Biochemist: Which surface does the nanobody cover on this target, GrpE from Flavobacteriaceae?
Target sequence: MKEILNQLYEIEQKSIKNEITLFDRNLKRLFHEIEEQGFFIKNPIGEKFSELRTDIDATLMKDLGPKSKITKVLKPIIYKKEGTEVIIIQRGVAIVE
Starting nanobody: QVQLVESGGGLVQAGGSLRLSCAASGIIFRRFDMAWYRQDPGKQRALVARIDDEGSTNYDDSVKGRFTISRDNAKNTVHLQMNSLKPEDTAVYYCNAKYIFRSLDYWGQGTQVTVSS

Co-folded model of the target and the binder:
Amino acid sequence: MKEILNQLYEIEQKSIKNEITLFDRNLKRLFHEIEEQGFFIKNPIGEKFSELRTDIDATLMKDLGPKSKITKVLKPIIYKKEGTEVIIIQRGVAIVE
Amino acid sequence: QVQLVESGGGLVQAGGSLRLSCAASGIIFRRFDMAWYRQDPGKQRALVARIDDEGSTNYDDSVKGRFTISRDNAKNTVHLQMNSLKPEDTAVYYCNAKYIFRSLDYWGQGTQVTVSS
């Protein structure tokens, strides 16, 4: 499942980057069906980073400080909601500056 | 970064009209459904009108026939034409942008609409 979700996310990102709208309805349906099964993909770009975060595998380009933030995302955060529980099935892979 | 900036609110007499505008920046506008919500003191935000990325509209029953939502994808704006205003339309109105692919929402700061008797 993780590998399928990563490919779907890459297709979405490439669609945005290259301004391709041809597949928008297909993408809407695919993301809807994944969310109906309880899978959620999060792009944490621009969010603050601290050592307290458990959802990110970070590469630090400089010493951590109060202004440290995620400047590049190599893999998104993927989690599953099962009833009231939330399980992280993939930590985001990111660069922090 | 993403910004939604509302304008056009103010004080108007009952029976009057206002046109709210929301200017979006930092998003690919055509990839978002746009909406106007209102908030009464002590209550949750409630949908007033929505326009999806394909231009299809949906309205709360209390505003049908009086309010019209529209979008301009070339200018990255959404508008709410508010006609035949009533005192019960008094609220803070918020612009909302909802990403079409994933659960991701952005909100404006709100604009006050006050309708006097």
């Amino acid at each position: 499942m993780k590998e399928i979700l990563n490919q779907l996310y890459e297709i979405e990102q490439k669609s945005i980057k290259n301004e391709i709208t041809l597949f928008d309805r297909n993408l809407k349906r695919l993301f809807h069906e994944i969310e109906e099964q309880g899978f959620f993909i999060k792009n944490p770009i621009g969010e603050k980073f601290s050592e307290l975060r458990t959802d990110i595998d970070a590469t630090l380009m400089k010493d951590l400080g109060p202004k440290s933030k995620i400047t590049k995302v190599l893999k998104p955060i993927i989690y599953k909601k099962e009833g009231t529980e939330v399980i992280i099935i993939q930590r985001g892979v990111a660069i922090v500056e | 970064q993403v910004q939604l900036v509302e304008s056009g609110g103010g004080l108007v007499q009952a029976g009057g009209s206002l046109r709210l505008s929301c200017a979006a920046s930092g998003i690919i506008f055509r990839r978002f459904d746009m909406a106007w919500y209102r908030q009464d003191p002590g209550k949750q935000r409630a949908l007033v009108a929505r326009i999806d990325d394909e231009g299809s509209t949906n309205y709360d029953d209390s505003v049908k026939g009086r309010f019209t939502i529209s979008r301009d994808n070339a200018k990255n704006t959404v508008h709410l034409q508010m006609n035949s205003l009533k005192p019960e339309d008094t609220a803070v109105y918020y612009c909302n942008a909802k990403y079409i692919f994933r659960s991701l929402d952005y909100w404006g700061q709100g604009t006050q609409v006050t309708v006097s008797s």

Structural biologist: A largely helical face, where the target's greasy I16, L27 and F31 lie among the charged E12, D24 and K28. Numbering is sequential along each chain, without an antibody scheme, and mutations are always in the binder. Every structure and binding outcome here is computed, with no measurement behind it.

Biochemist: Any predicted binding penalty from E54D/I100W?

Structural biologist: Yes, a large one. In the starting design, our reference, CDR2's E54 pairs with target R25 and CDR3's I100 rests against target K28. The mutant cannot be placed reliably. Tryptophan may be too bulky, but that is an inference.

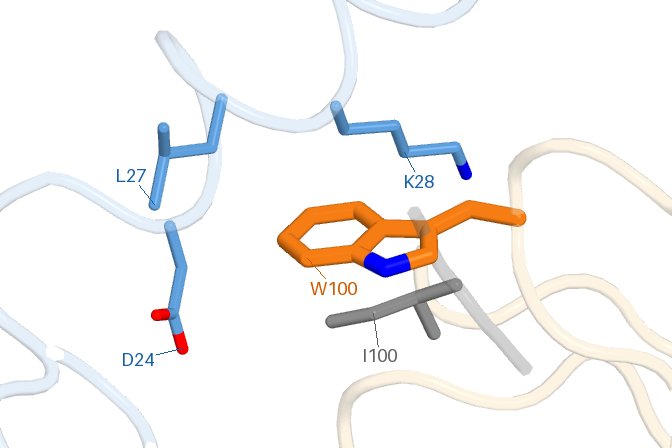
I100W near target D24, L27 and K28, with the old side chain gray, the new one orange and target residues blue. Throughout, dashed lines are the polar contacts of just the one model drawn; the text follows the consensus of the predictions, so the two can differ.

Biochemist: Summarise the predicted consequence of R31Y/D53Y/F101L.

Structural biologist: Essentially unaltered binding, so the reference stays. In CDR1, R31 hydrogen-bonds to target S15 and the I20 backbone and pairs with D24; tyrosine instead leans on target I16. Y53 forfeits the salt bridge to target K28, and L101 covers less than phenylalanine. The contacts don't explain why these losses are tolerated.

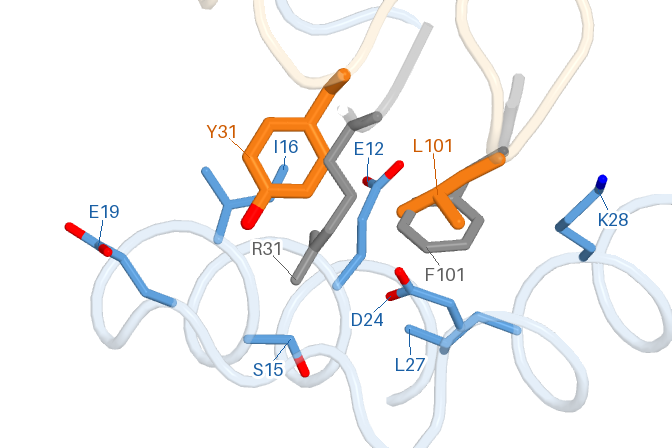
F101L and R31Y with target E12, S15, I16, D24 and L27.

Biochemist: Does R30K/I100F impair modelled binding?

Structural biologist: Yes, severely, and no dependable pose emerges. R30 only grazes target E19 and T21, and lysine keeps its charge, so I suspect the aromatic ring at 100, beside target K28.

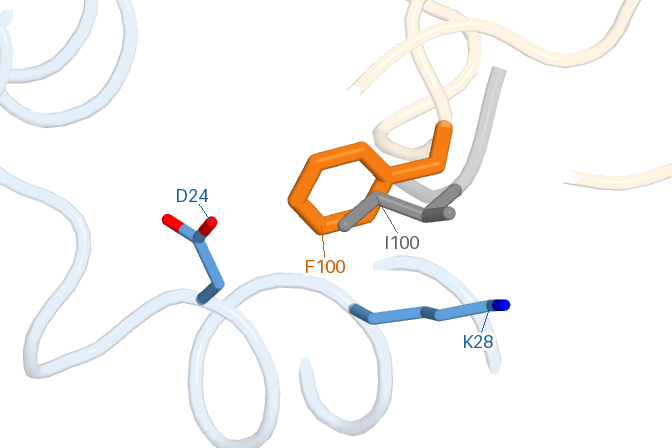
I100F beside target D24 and K28.

Biochemist: Weaker or stronger in the prediction: Y99H/S103N?

Structural biologist: Much weaker, with the binder's placement uncertain. In the reference, Y99 hydrogen-bonds to target E12 and S103 to target E35. Both replacements are polar, but their reach and geometry may not suit those partners.

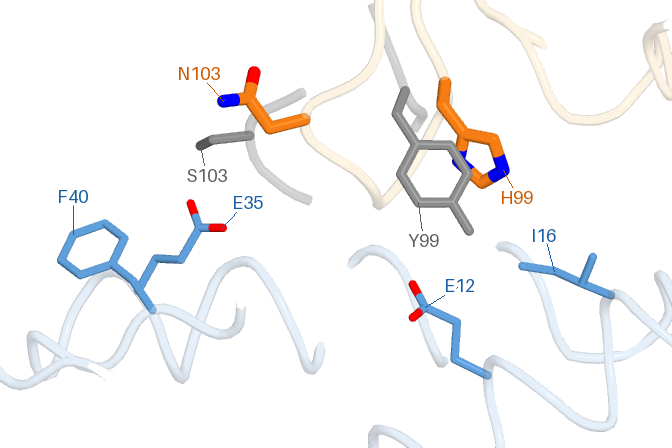
Y99H and S103N with target E12, I16, E35 and F40.

Biochemist: After I28G/R31K/E54D, does predicted binding go down?

Structural biologist: No, it goes up, and this becomes the reference. K31 keeps arginine's polar partners while fitting against target S15, I16 and D24. G28 nearly lets go of target I16, which binder I27 and Y99 now touch, and D54 loses the bridge to target R25. Flexible lysine may settle better here, though no mutation is isolated.

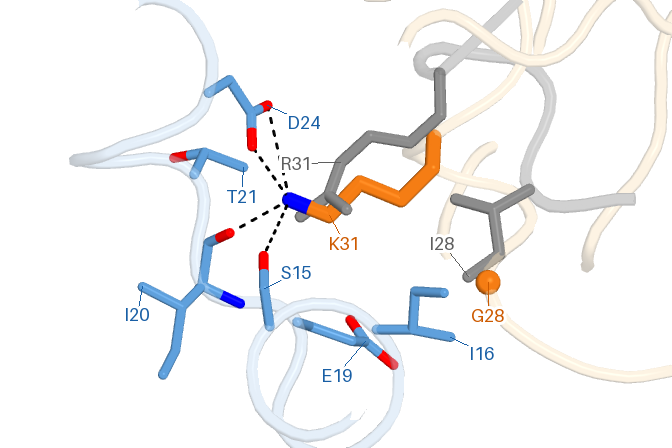
R31K and I28G with target S15, I16, I20 and D24.

Biochemist: Is Y99F/F101M/R102K expected to raise, lower or preserve binding?

Structural biologist: Lower it sharply, and the pose shifts. F99 lacks the hydroxyl that bonded to target E12, while M101 keeps target L27 and F31 but leaves D24 and K28. R102 reached target E12, F31 and the I41 backbone; lysine pairs with E35 instead. Keeping the charge apparently doesn't reproduce arginine's branched hydrogen bonding.

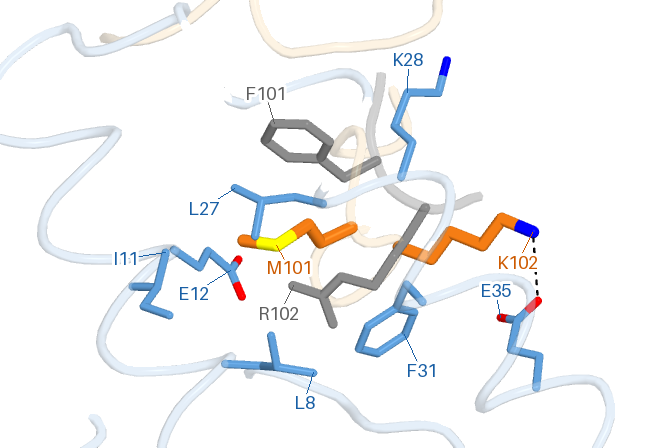
F101M and R102K with target E12, L27, F31 and E35.

Biochemist: Does Y99V/R102W carry a predicted penalty?

Structural biologist: A heavy one, with no trustworthy pose. Valine cannot make tyrosine's hydrogen bond, nor tryptophan arginine's salt bridge, so target E12 plausibly loses both partners.

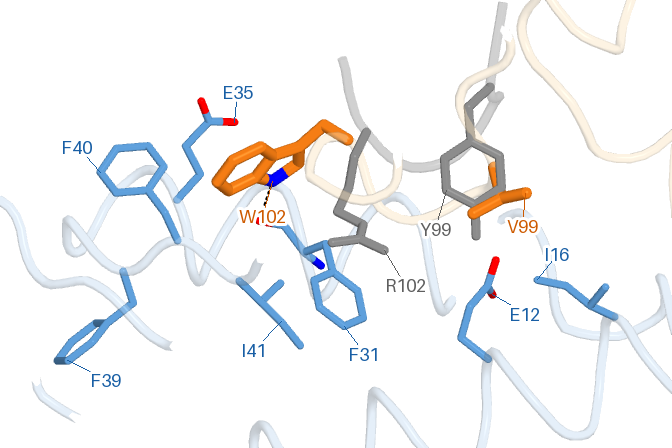
R102W and Y99V with target E12, I16, F31 and I41.

Biochemist: What does I27L/R102V do to computed binding?

Structural biologist: It greatly reduces it, leaving the pose unresolved. Leucine is a modest change for binder I27, against target I16. Valine at 102, short and uncharged, cannot bridge target E12 and the I41 backbone, which seems the likelier cause.

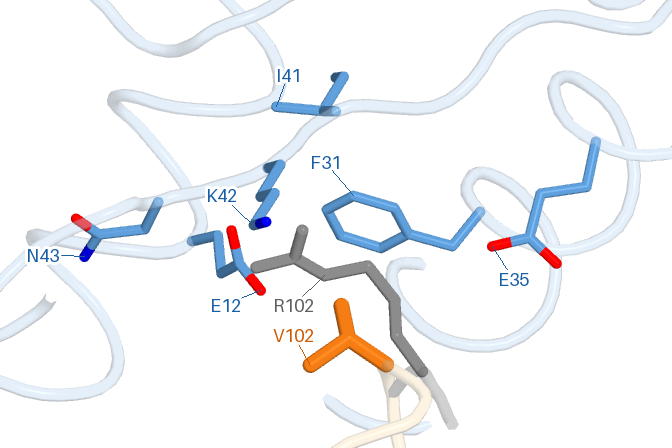
R102V near target E12, F31 and I41, with the mutant laid onto the reference pose.

Biochemist: Is I100L/F101W predicted to impair binding?

Structural biologist: Yes, badly; the model finds no convincing arrangement. I100 and F101 together cover target D24, L27, K28 and F31. Both replacements remain hydrophobic, suggesting that shape matters on this helix.

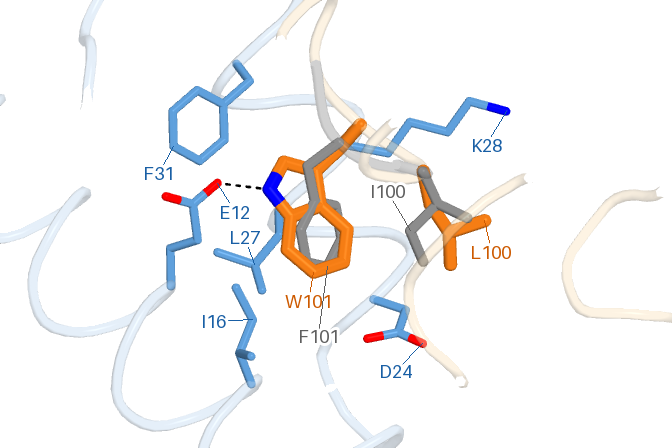
F101W and I100L with target D24, L27, K28 and F31.

Biochemist: Does D53S/Y99T come out weaker or stronger?

Structural biologist: Stronger in the prediction, and it becomes the reference. Serine removes a negative charge close to target D24, probably easing repulsion. T99 keeps target I16 but releases E12. The pose shifts: binder D54 pairs with target K28, F101 nestles among target L8, L27, L30, F31 and I34, and target E12 bonds to S103 and the CDR3 backbone. The two mutations can't be credited separately.

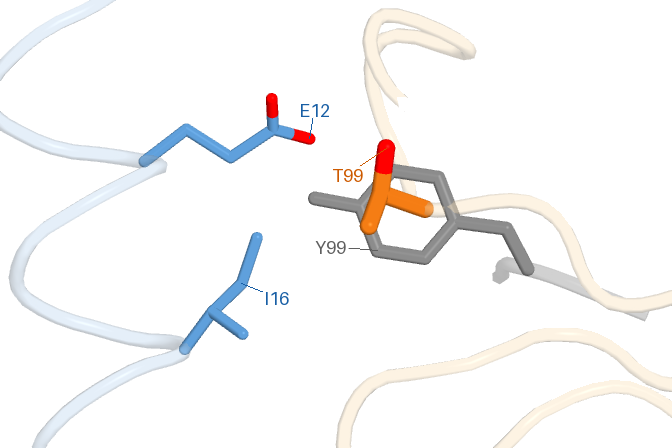
Y99T with target E12 and I16.

Biochemist: With R30N/F101L/S103Y, does modelled binding fall?

Structural biologist: Yes, steeply. N30 remains peripheral, and Y103 keeps serine's hydrogen bonds while touching more of the target. But L101 no longer reaches target L30 and I34, and binder D54 loses target K28. An underfilled hydrophobic patch may outweigh the added contact.

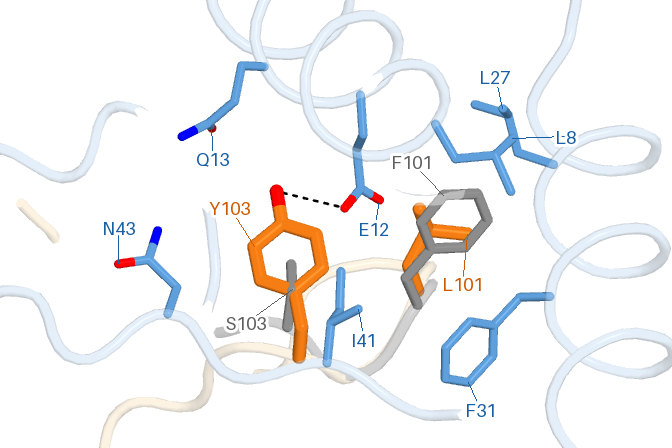
S103Y and F101L with target L8, E12, Q13, F31 and N43.

Biochemist: Does K31A/F32L/Y106K raise, lower or preserve predicted binding?

Structural biologist: It lowers it greatly. Alanine retains only target I16, giving up lysine's bonds to S15, the I20 backbone and D24. Binder F32 and Y106 only brushed the target, and their replacements make no lasting contact, so losing lysine is the likeliest explanation.

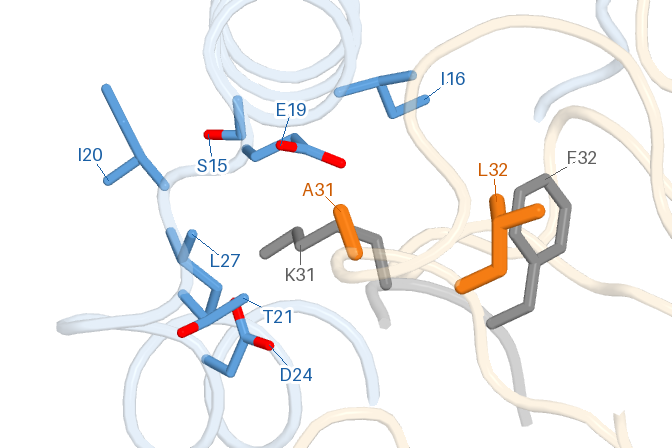
K31A and F32L with target S15, I16, I20 and D24.

Biochemist: Any computed cost to F101S/R102L/L104V?

Structural biologist: Yes, a large one. S101 adds a hydrogen bond to target E12 but abandons most of the hydrophobic patch. L102 loses arginine's contact with target F31, while V104 keeps target N43 and adds I45. A polar bond seems poor compensation for the buried ring.

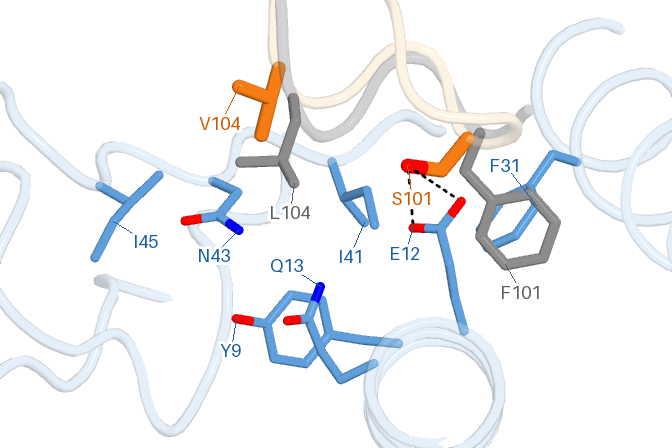
F101S and L104V with target E12, F31, I41, N43 and I45.

Biochemist: Sum up the prediction for K31Y/I100F/F101L.

Structural biologist: Much reduced binding. Y31 bonds to the target's E19 backbone but lacks the salt bridge to D24, and L101 loses target L27, L30 and I34. F100 keeps isoleucine's contacts, so its ring can be accommodated here. The R31Y/D53Y/F101L mutant tolerated the same residues at 31 and 101, so their cost may depend on the pose.

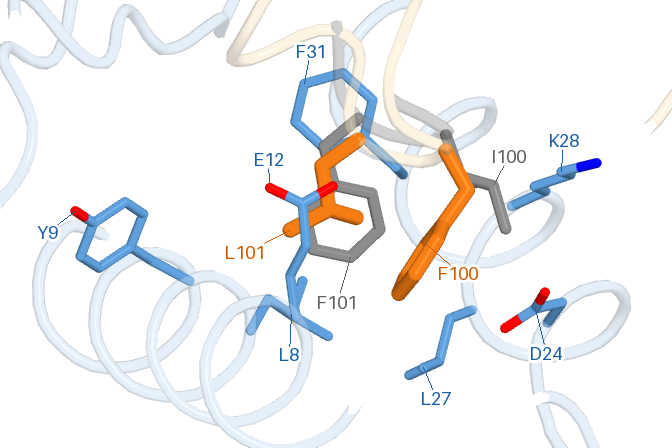
F101L and I100F with target L8, E12, D24, L27 and F31.

Biochemist: Would R30H/F101V/L104F be expected to impair binding?

Structural biologist: Yes, drastically, and no credible pose remains. R30 only skims target T21. Valine is probably too short for F101's patch, and F104 adds bulk beside target N43, but their effects can't be separated.

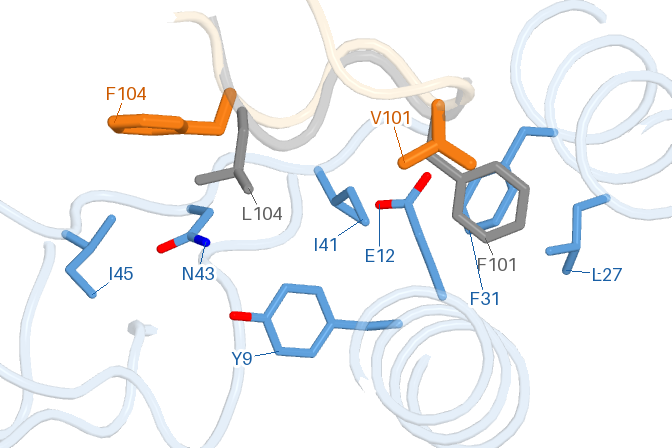
F101V and L104F with target L27, F31, N43 and I45.

Biochemist: Is S53T/T99V modelled as weaker or stronger?

Structural biologist: Far weaker. Locally, T53 gains a hydrogen bond to target D24, and V99 adds target E12 to its contact with I16. Elsewhere, binder K31 loses its bond to target S15, D54 its bridge to K28, and the I100 backbone its bond to E12. Small changes apparently unsettle the surrounding network.

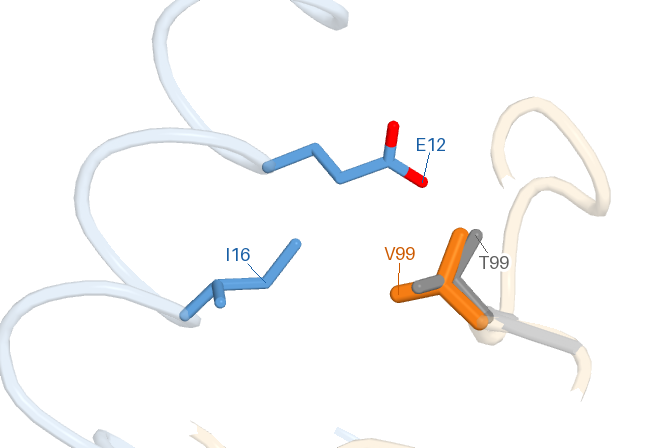
T99V with target E12 and I16.

Biochemist: After S103R/L104I, does predicted binding drop?

Structural biologist: Yes, a long way. S103 bonded to target E12, Q13 and the N43 backbone, with L104 against N43. The pose shifts, and neither replacement holds on to the target. Arginine may not fit there, though size alone can't explain it, since tyrosine kept those bonds.

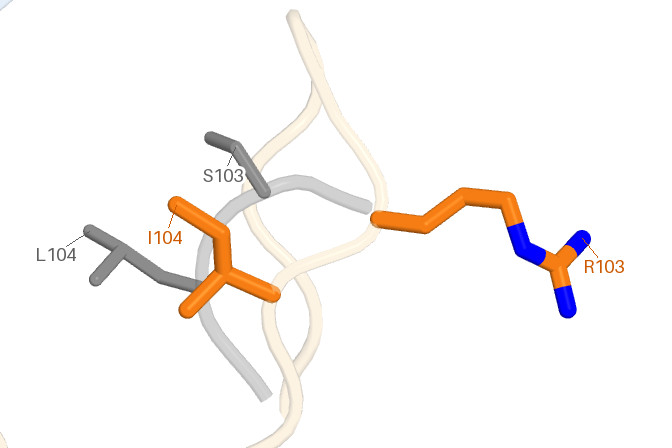
S103R and L104I with the reference binder laid onto the mutant's pose, where no target residue is close enough to be drawn.

Biochemist: Which design is best overall?

Structural biologist: The one carrying I28G/R31K/D53S/E54D/Y99T, which has a confidently modelled interface and is predicted to bind far better than the start.
Final nanobody: QVQLVESGGGLVQAGGSLRLSCAASGIGFRKFDMAWYRQDPGKQRALVARIDSDGSTNYDDSVKGRFTISRDNAKNTVHLQMNSLKPEDTAVYYCNAKTIFRSLDYWGQGTQVTVSS

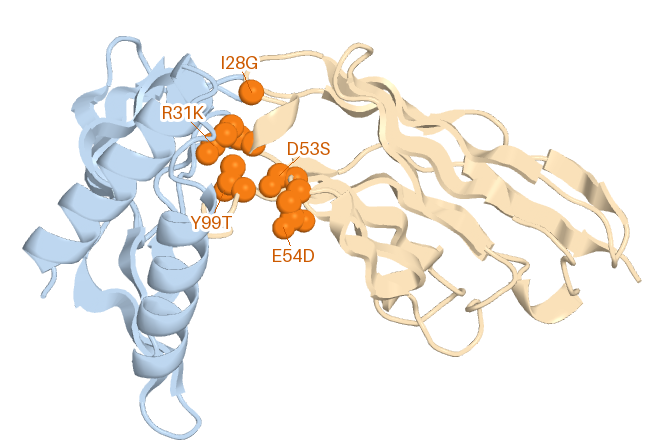
The whole final complex, with the target pale blue, the binder pale orange and side chains that differ from the start as orange spheres.

Biochemist: So what does this target want from a binder?

Structural biologist: The predictions favor a CDR3 that combines a hydrophobic anchor with well-placed hydrogen bonds. Phenylalanine at 101 fills the patch around target L8, L27, L30, F31 and I34, with isoleucine at 100 alongside. Serine at 103 bonds to target E12, Q13 and the N43 backbone, flanked by R102 on target F31 and L104 on N43.

Around that core, they favor lysine at 31 for target S15, I20 and D24, aspartate at 54 for target K28, and small polar residues at 53 and 99. They argue against shrinking 101, enlarging 100, replacing R102 or S103, and putting an acid near target D24. Since the mutations always came in groups, each single-position preference remains an inference.